# Nanobody substitutions against LYR motif-containing protein 2

The target is LYR motif-containing protein 2 from Neoptera: MSEKMPQATMTLKQFMLRQQVLKLYRSFLRAIRDVPDEESRKELLEWARSDFKNNKHHTDEYAIKMLISHGERQLKQLQQNVAFSR

The starting nanobody, numbered sequentially like the target: QVQLVESGGGLVQAGASLRLSCAASGSIYSDVLPEMGWYRQAPGKQRELVAAIILRLGRTNYADSVKGRFTISRDRAKNMVYLQMNSLKPEDTAVYYCNFERDTLPGKYESWGQGTQVTVSS

Folding the sequences together gives this model.
């Protein structure tokens, strides 16, 4: 029986960070759905998909934590601007 | 990383119109809610906000002195922001600066153009 490559086996820490990234991405998608203007909503969806795609290549745990922290601040800004415009 | 070049300034009579353009080079859509705007500075006065736009939402904000006369707009395809200035008054005489802002860790990124002169004579 051959062992799988180490990258196929995630540590608990790696799993938790991955779940935090996915949770953050889903939160962005929910906030963007509340944007009333269709053109603005489309543009924000493109940004979110591109941002998630570009950031998923990071493997350094410290770098991922910093990106999550920045993303949480960005999400708060978006949520505030969507709530204010309603 | 973001460079801004203003154009469209000049000398006009009171009541006339001008359209300022701001061409951006570099990445202005890297953040969720990047903002661009126009500020102006008359001799001996502090630089003041004229108009701002949140690029992804199209939400605008104007100084009270220009509401109803000035309109900020964007053209995403051309990486441009415009200021349409109608019913110009001598009080609008100033150097007009384009500004770009986005959020970063730990603070914010700002970029400014070198300015374009607008002179309104009576």
């Amino acid at each position: 029986m051959s062992e799988k490559m180490p990258q196929a086996t995630m540590t608990l820490k790696q799993f938790m960070l991955r779940q935090q990234v996915l949770k953050l991405y889903r939160s962005f998608l929910r906030a963007i759905r509340d944007v009333p203007d269709e053109e603005s909503r489309k543009e924000l969806l493109e940004w979110a998909r591109s941002d998630f795609k570009n950031n998923k290549h990071h493997t350094d745990e410290y770098a991922i934590k910093m990106l999550i922290s920045h993303g949480e601040r960005q999400l708060k800004q978006l949520q505030q601007n969507v709530a204010f415009s309603r | 990383q973001v460079q801004l070049v203003e154009s469209g300034g000049g000398l006009v009579q009171a009541g006339a119109s001008l359209r300022l353009s701001c061409a951006a080079s570099g990445s202005i859509y890297s953040d969720v809610l990047p903002e661009m705007g126009w500020y102006r500075q008359a001799p001996g006065k502090q630089r003041e906000l004229v108009a701002a736009i949140i690029l992804r939402l199209g939400r605008t904000n104007y100084a009270d002195s220009v509401k109803g006369r000035f309109t900020i707009s964007r053209d995403r395809a051309k990486n441009m922001v415009y200021l349409q200035m109608n019913s110009l008054k001598p009080e609008d005489t100033a150097v007009y600066y384009c500004n770009f802002e986005r959020d970063t860790l730990p603070g914010k990124y700002e970029s400014w153009g070198q300015g374009t002169q607008v002179t309104v004579s009576s």

All structures and binding changes here are computed predictions, not experimental observations.

## Trial 1: D31I and R59L

Would D31I in CDR1 and R59L in CDR2 harm binding to the target? Yes, predicted binding falls sharply from the starting design, which remains the reference.

The binder's D31 hydrogen-bonds to target Q74, while its R59 hydrogen-bonds to target N81 and touches F84. Neither greasy replacement can form side-chain hydrogen bonds, but the variant cannot be placed reliably on the target, and neither substitution can be blamed alone.

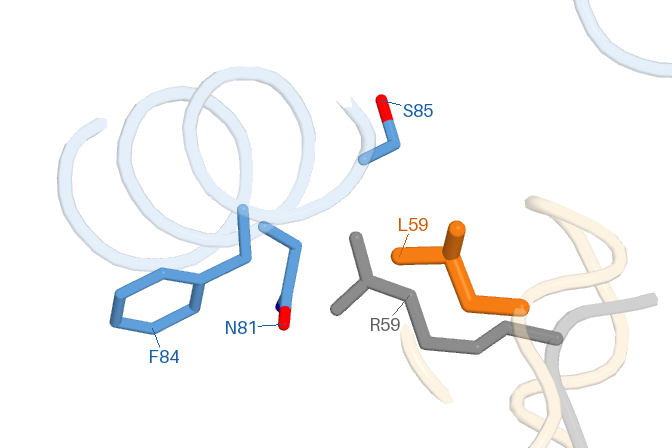
R59L beside target N81, F84 and S85, with the old side chain gray, the new one orange and target residues blue. In every panel, a dashed line is a polar contact in that particular model; the text follows the consensus of the predictions, so the two can differ.

## Trial 2: L105Y and P106G

Would you keep or drop the CDR3 variant with L105Y and P106G? Drop it, since predicted binding suffers.

The binder's L105 rests against target M66, H70 and R73, and tyrosine trades R73 for L67. Glycine gives up proline's faint contact with R73. The bulkier ring or a looser loop could be responsible.

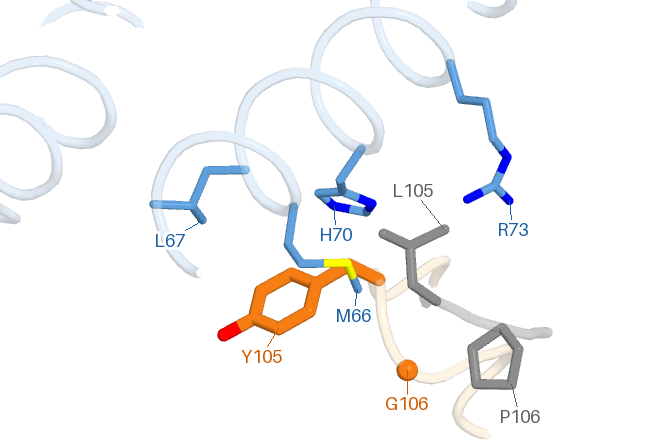
L105Y and P106G with target M66, L67, H70 and R73.

## Trial 3: G58R

Does G58R, in CDR2, outperform the reference? Yes, it is predicted to bind better and becomes the new reference.

Glycine makes no lasting contact, whereas arginine forms salt bridges with target D37 and E43 and a hydrogen bond with S40. The binder's L57 also gains a backbone hydrogen bond to S40. Positive charge suits this acidic patch, though the benefit may also come from replacing a flexible glycine.

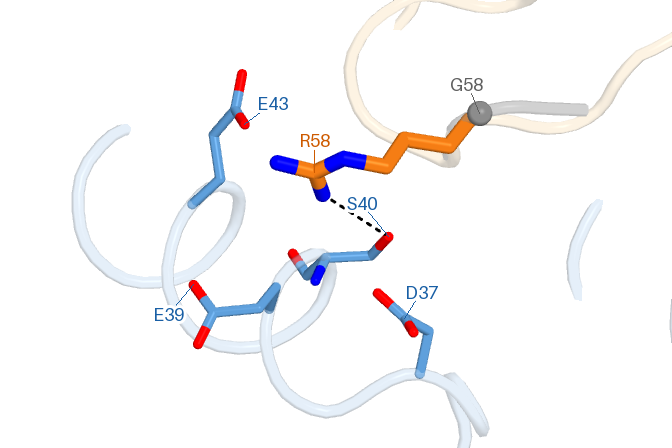
G58R with target D37, E39, S40 and E43.

## Trial 4: R58P

Is the binder weaker or stronger with R58P? Neither, by prediction, and the reference keeps arginine.

Proline loses both salt bridges and only grazes target S40, while the binder's D103 and L105 gain contacts with target H70 and M66, respectively. The salt bridges therefore seem dispensable, perhaps because loop shape matters as much as charge.

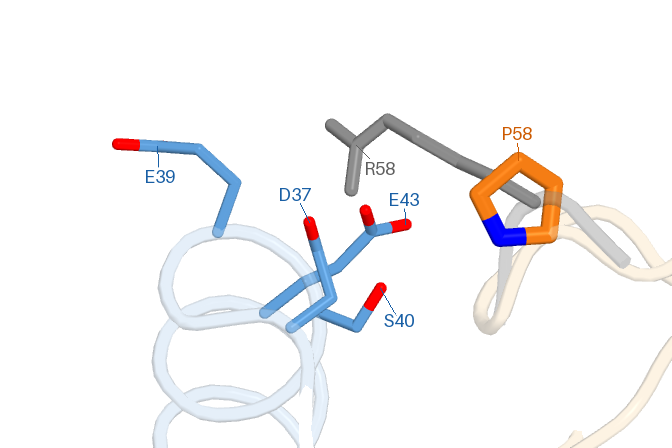
R58P with target D37, E39, S40 and E43.

## Trial 5: L57D

Would binding suffer with L57D in CDR2? Yes, the predicted loss is large, so leucine stays.

The binder's L57 lies against target V35 and N81, and its backbone bonds to S40. Aspartate yields no trustworthy binding arrangement. A charge probably fits poorly in this partly hydrophobic spot.

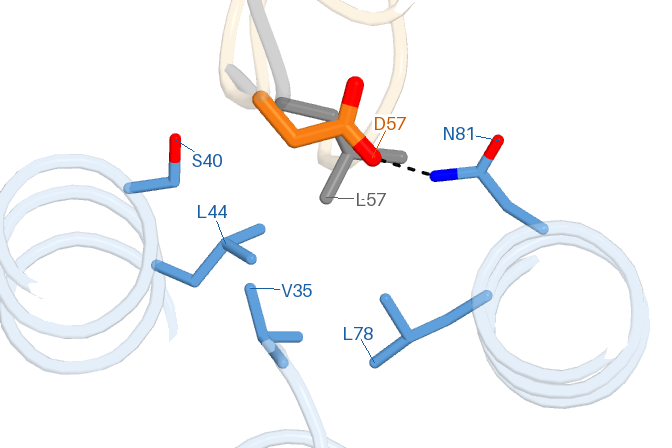
L57D with target V35, S40, L44, L78 and N81.

## Trial 6: R56N

Should the CDR2 substitution R56N be kept or dropped? Drop it, as predicted binding is far worse.

The binder's R56 stretches along target E43, L44 and W47, with a salt bridge to E43 and a backbone hydrogen bond to S40. Asparagine retains only the L44 contact, probably because it is too short to cover this surface.

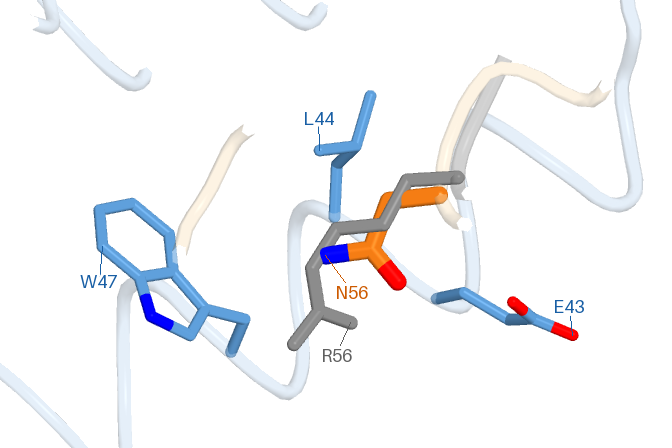
R56N with target E43, L44 and W47.

## Trial 7: L33F

Does L33F, in CDR1, beat the reference? No, it falls far behind in predicted binding and is discarded.

The binder's L33 nestles against target Q77, L78 and N81. Phenylalanine loses N81, and the salt bridge from binder R56 to target E43 also disappears. The site seems to suit leucine's shape better than a broad ring.

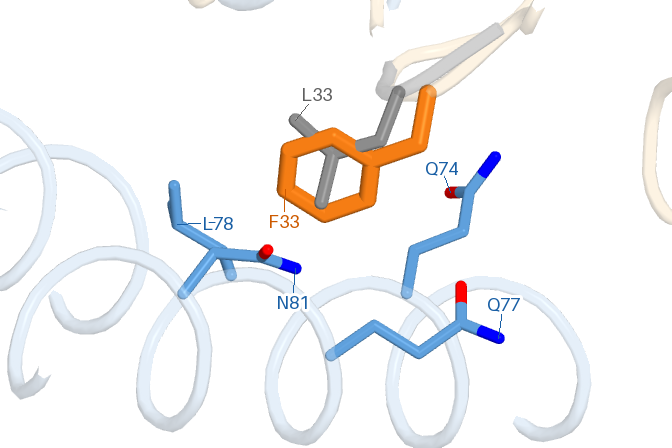
L33F with target Q74, Q77, L78 and N81.

## Trial 8: V32F

Does V32F, in CDR1, make the binder weaker or stronger? It is predicted to be weaker, so valine stays.

The binder's V32 touches target W47 and Q74. Phenylalanine also reaches target F28, I32, L44 and L78, but binder L33 loses its contact with target N81. The ring may displace its neighbor, offsetting the extra hydrophobic contact.

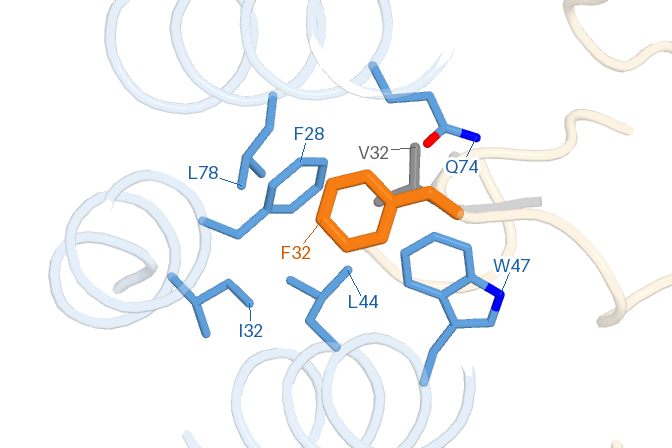
V32F with target F28, I32, L44, W47, Q74 and L78.

## Trial 9: Y29N

If Y29N were made in CDR1, would binding suffer? No, predicted binding improves, and this variant becomes the reference.

Tyrosine only brushes target E43 and W47, and asparagine only W47. Nearby, binder D31 swaps its hydrogen bond to target Q74 for a backbone bond to W47. Binder V32 gains a backbone bond to target Q74 and touches L78. Removing the ring may let the loop settle more favorably.

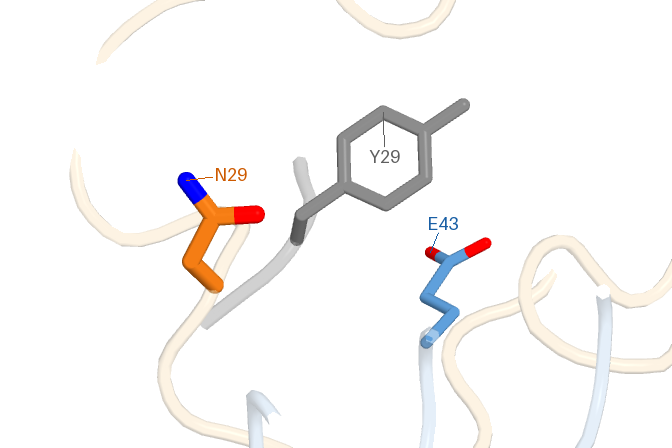
Y29N with target E43.

## Trial 10: R58Y

Would you keep R58Y or drop it? Drop it, because predicted binding declines.

In the current reference, binder R58 forms a salt bridge with target E43 and hydrogen bonds with S40 and the E39 backbone. Tyrosine scarcely reaches S40, and binder V32 and L57 lose their backbone bonds to the target. Since proline is tolerated without salt bridges, a disturbed fit seems likelier than lost charge alone.

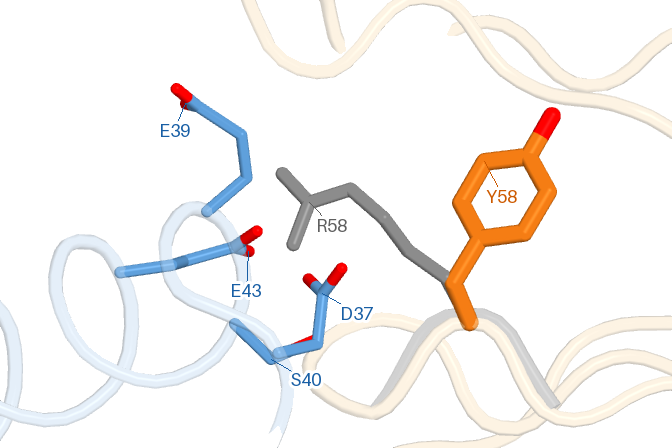
R58Y with target D37, E39, S40 and E43.

## Trial 11: D31N

Does D31N outperform the reference? No, the two are predicted to bind alike, and aspartate stays.

Asparagine preserves the backbone hydrogen bond to target W47 and adds a hydrogen bond and close contact with Q74. These additions bring no evident benefit, and the negative charge appears unnecessary.

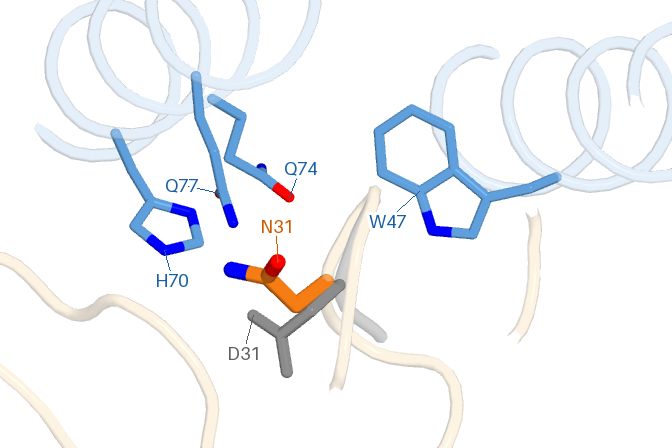
D31N with target W47, H70, Q74 and Q77.

## Trial 12: L57Y and D103M

Is the binder weaker or stronger with L57Y in CDR2 and D103M in CDR3? Predicted binding is much weaker, so neither is carried forward.

Methionine touches target Q77, as aspartate does. Tyrosine keeps target V35, reaches V82 and hydrogen-bonds to S85 and the N81 backbone, but loses leucine's backbone bond to S40. Binder R56 also loses its salt bridge to target E43. This trial alone cannot separate the two effects.

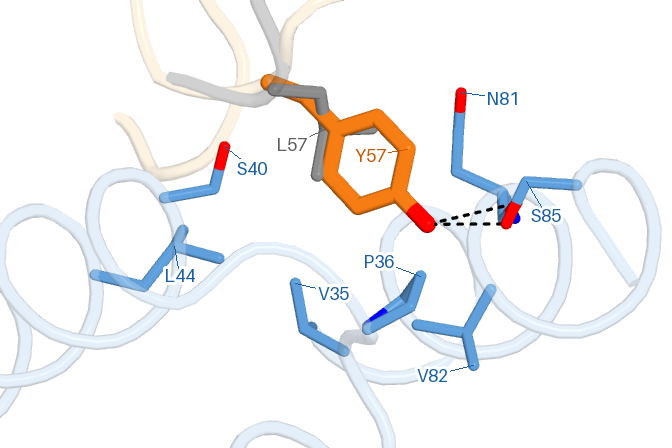
L57Y with target V35, P36, S40, L44, N81, V82 and S85.

## Trial 13: S30V and E101K

Would S30V in CDR1 and E101K in CDR3 hurt binding? No, together they improve predicted binding, giving a new reference.

Serine makes only glancing contact with target W47, D51 and Q74, while valine's backbone hydrogen-bonds to W47. Binder position 101 has no persistent target contact with either charge. The contacts do not reveal which substitution helps.

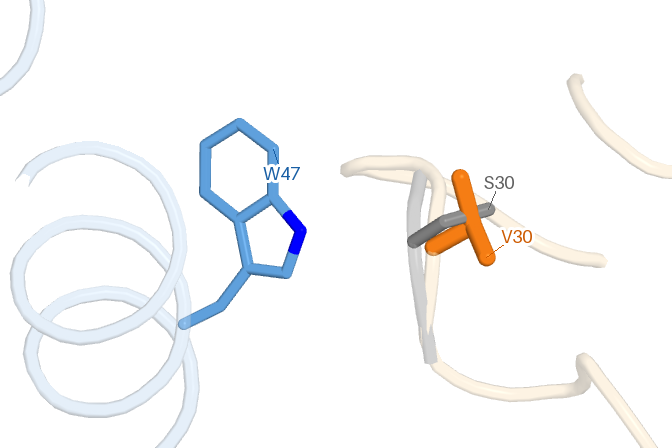
S30V with target W47.

## Trial 14: R56K

Would you keep or drop R56K? Either would do, as predicted binding hardly shifts, and the reference retains arginine.

Lysine loses the salt bridge to target E43 but still lies along E43, L44 and W47 and keeps the backbone bond to S40. Set beside asparagine, this suggests that a long side chain matters more than that salt bridge.

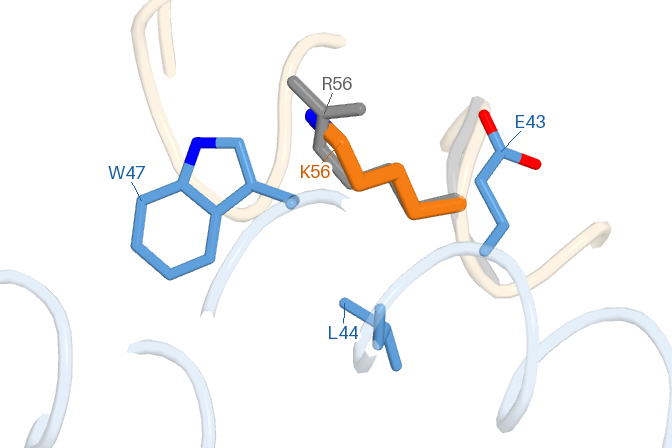
R56K with target E43, L44 and W47.

## Trial 15: L33E

Does L33E do better than the reference? No, it is predicted to bind far worse and is set aside.

Glutamate keeps leucine's contacts with target Q77, L78 and N81 and adds a hydrogen bond to N81. However, binder V30, V32 and R59 lose hydrogen bonds to target W47, Q74 and N81, respectively. Placing a charge against hydrophobic L78 is probably costly.

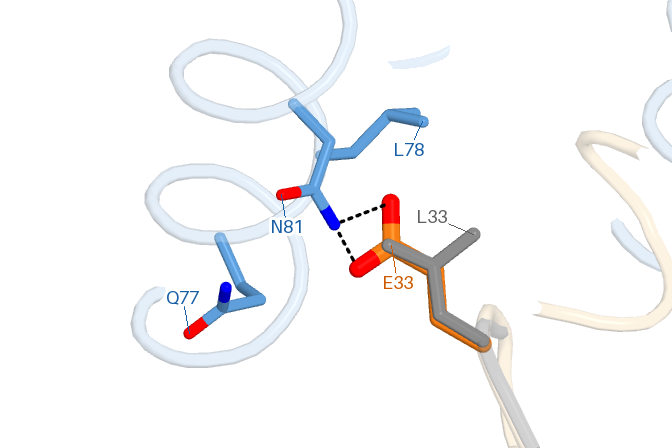
L33E with target Q77, L78 and N81.

## Trial 16: L57Y

Is the binder weaker or stronger with L57Y alone? It is much weaker in the prediction, so leucine remains.

Tyrosine keeps leucine's contacts, reaches target L78, V82 and S85, and hydrogen-bonds to S85 and the N81 backbone. Yet binder R56 loses its salt bridge to target E43, and binder R58 its hydrogen bonds to target E39 and S40. The ring probably pushes CDR2 out of position, and it needs no help from D103M to do harm.

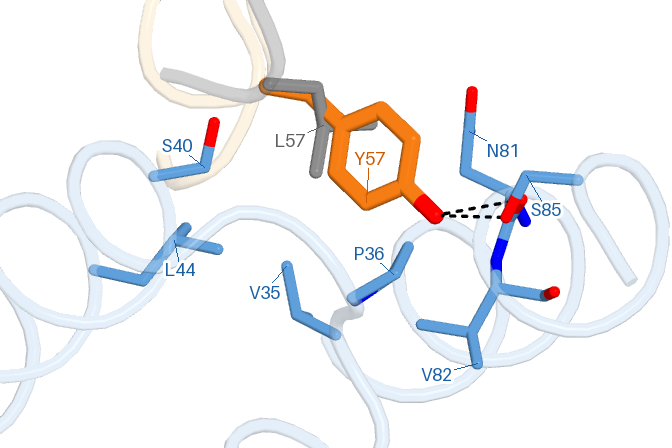
L57Y with target V35, P36, S40, L44, N81, V82 and S85.

## What the target favors

The best design carries Y29N, S30V, G58R and E101K and is predicted to bind far better than the start, with a confidently modelled interface: QVQLVESGGGLVQAGASLRLSCAASGSINVDVLPEMGWYRQAPGKQRELVAAIILRLRRTNYADSVKGRFTISRDRAKNMVYLQMNSLKPEDTAVYYCNFKRDTLPGKYESWGQGTQVTVSS

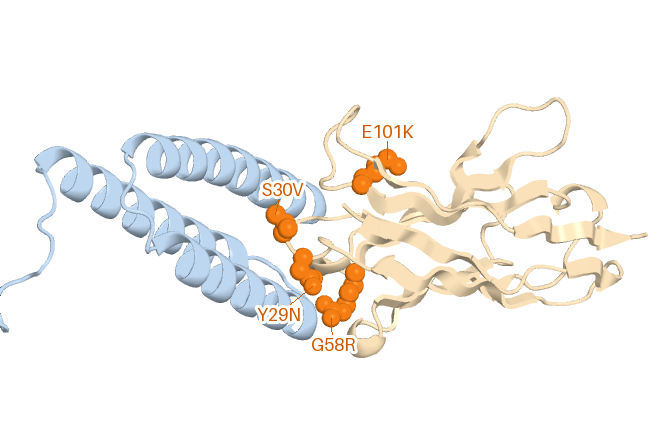
The final complex, with the target pale blue, the binder pale orange and side chains that differ from the start as orange spheres.

The predictions favor modest aliphatic side chains at three binder positions: V32 against target W47 and Q74, L33 against Q77, L78 and N81, and L57 against V35 and N81. Binder position 56 favors a long side chain, arginine or lysine, across target E43, L44 and W47. Beside the acidic patch, binder position 58 does well with arginine or proline.

In CDR1, the predictions prefer asparagine to tyrosine at 29 and accept aspartate or asparagine at 31, within a loop whose backbone bonds to target W47 and Q74. S30V and E101K are supported only as a pair. Binder R59 hydrogen-bonds to target N81 and S85, but is never varied alone.

The predictions argue against aromatic rings at binder positions 32, 33, 57 and 58, negative charge at 33 and 57, and a short side chain at 56. Preserving the fit of neighboring residues appears to matter more than adding contacts.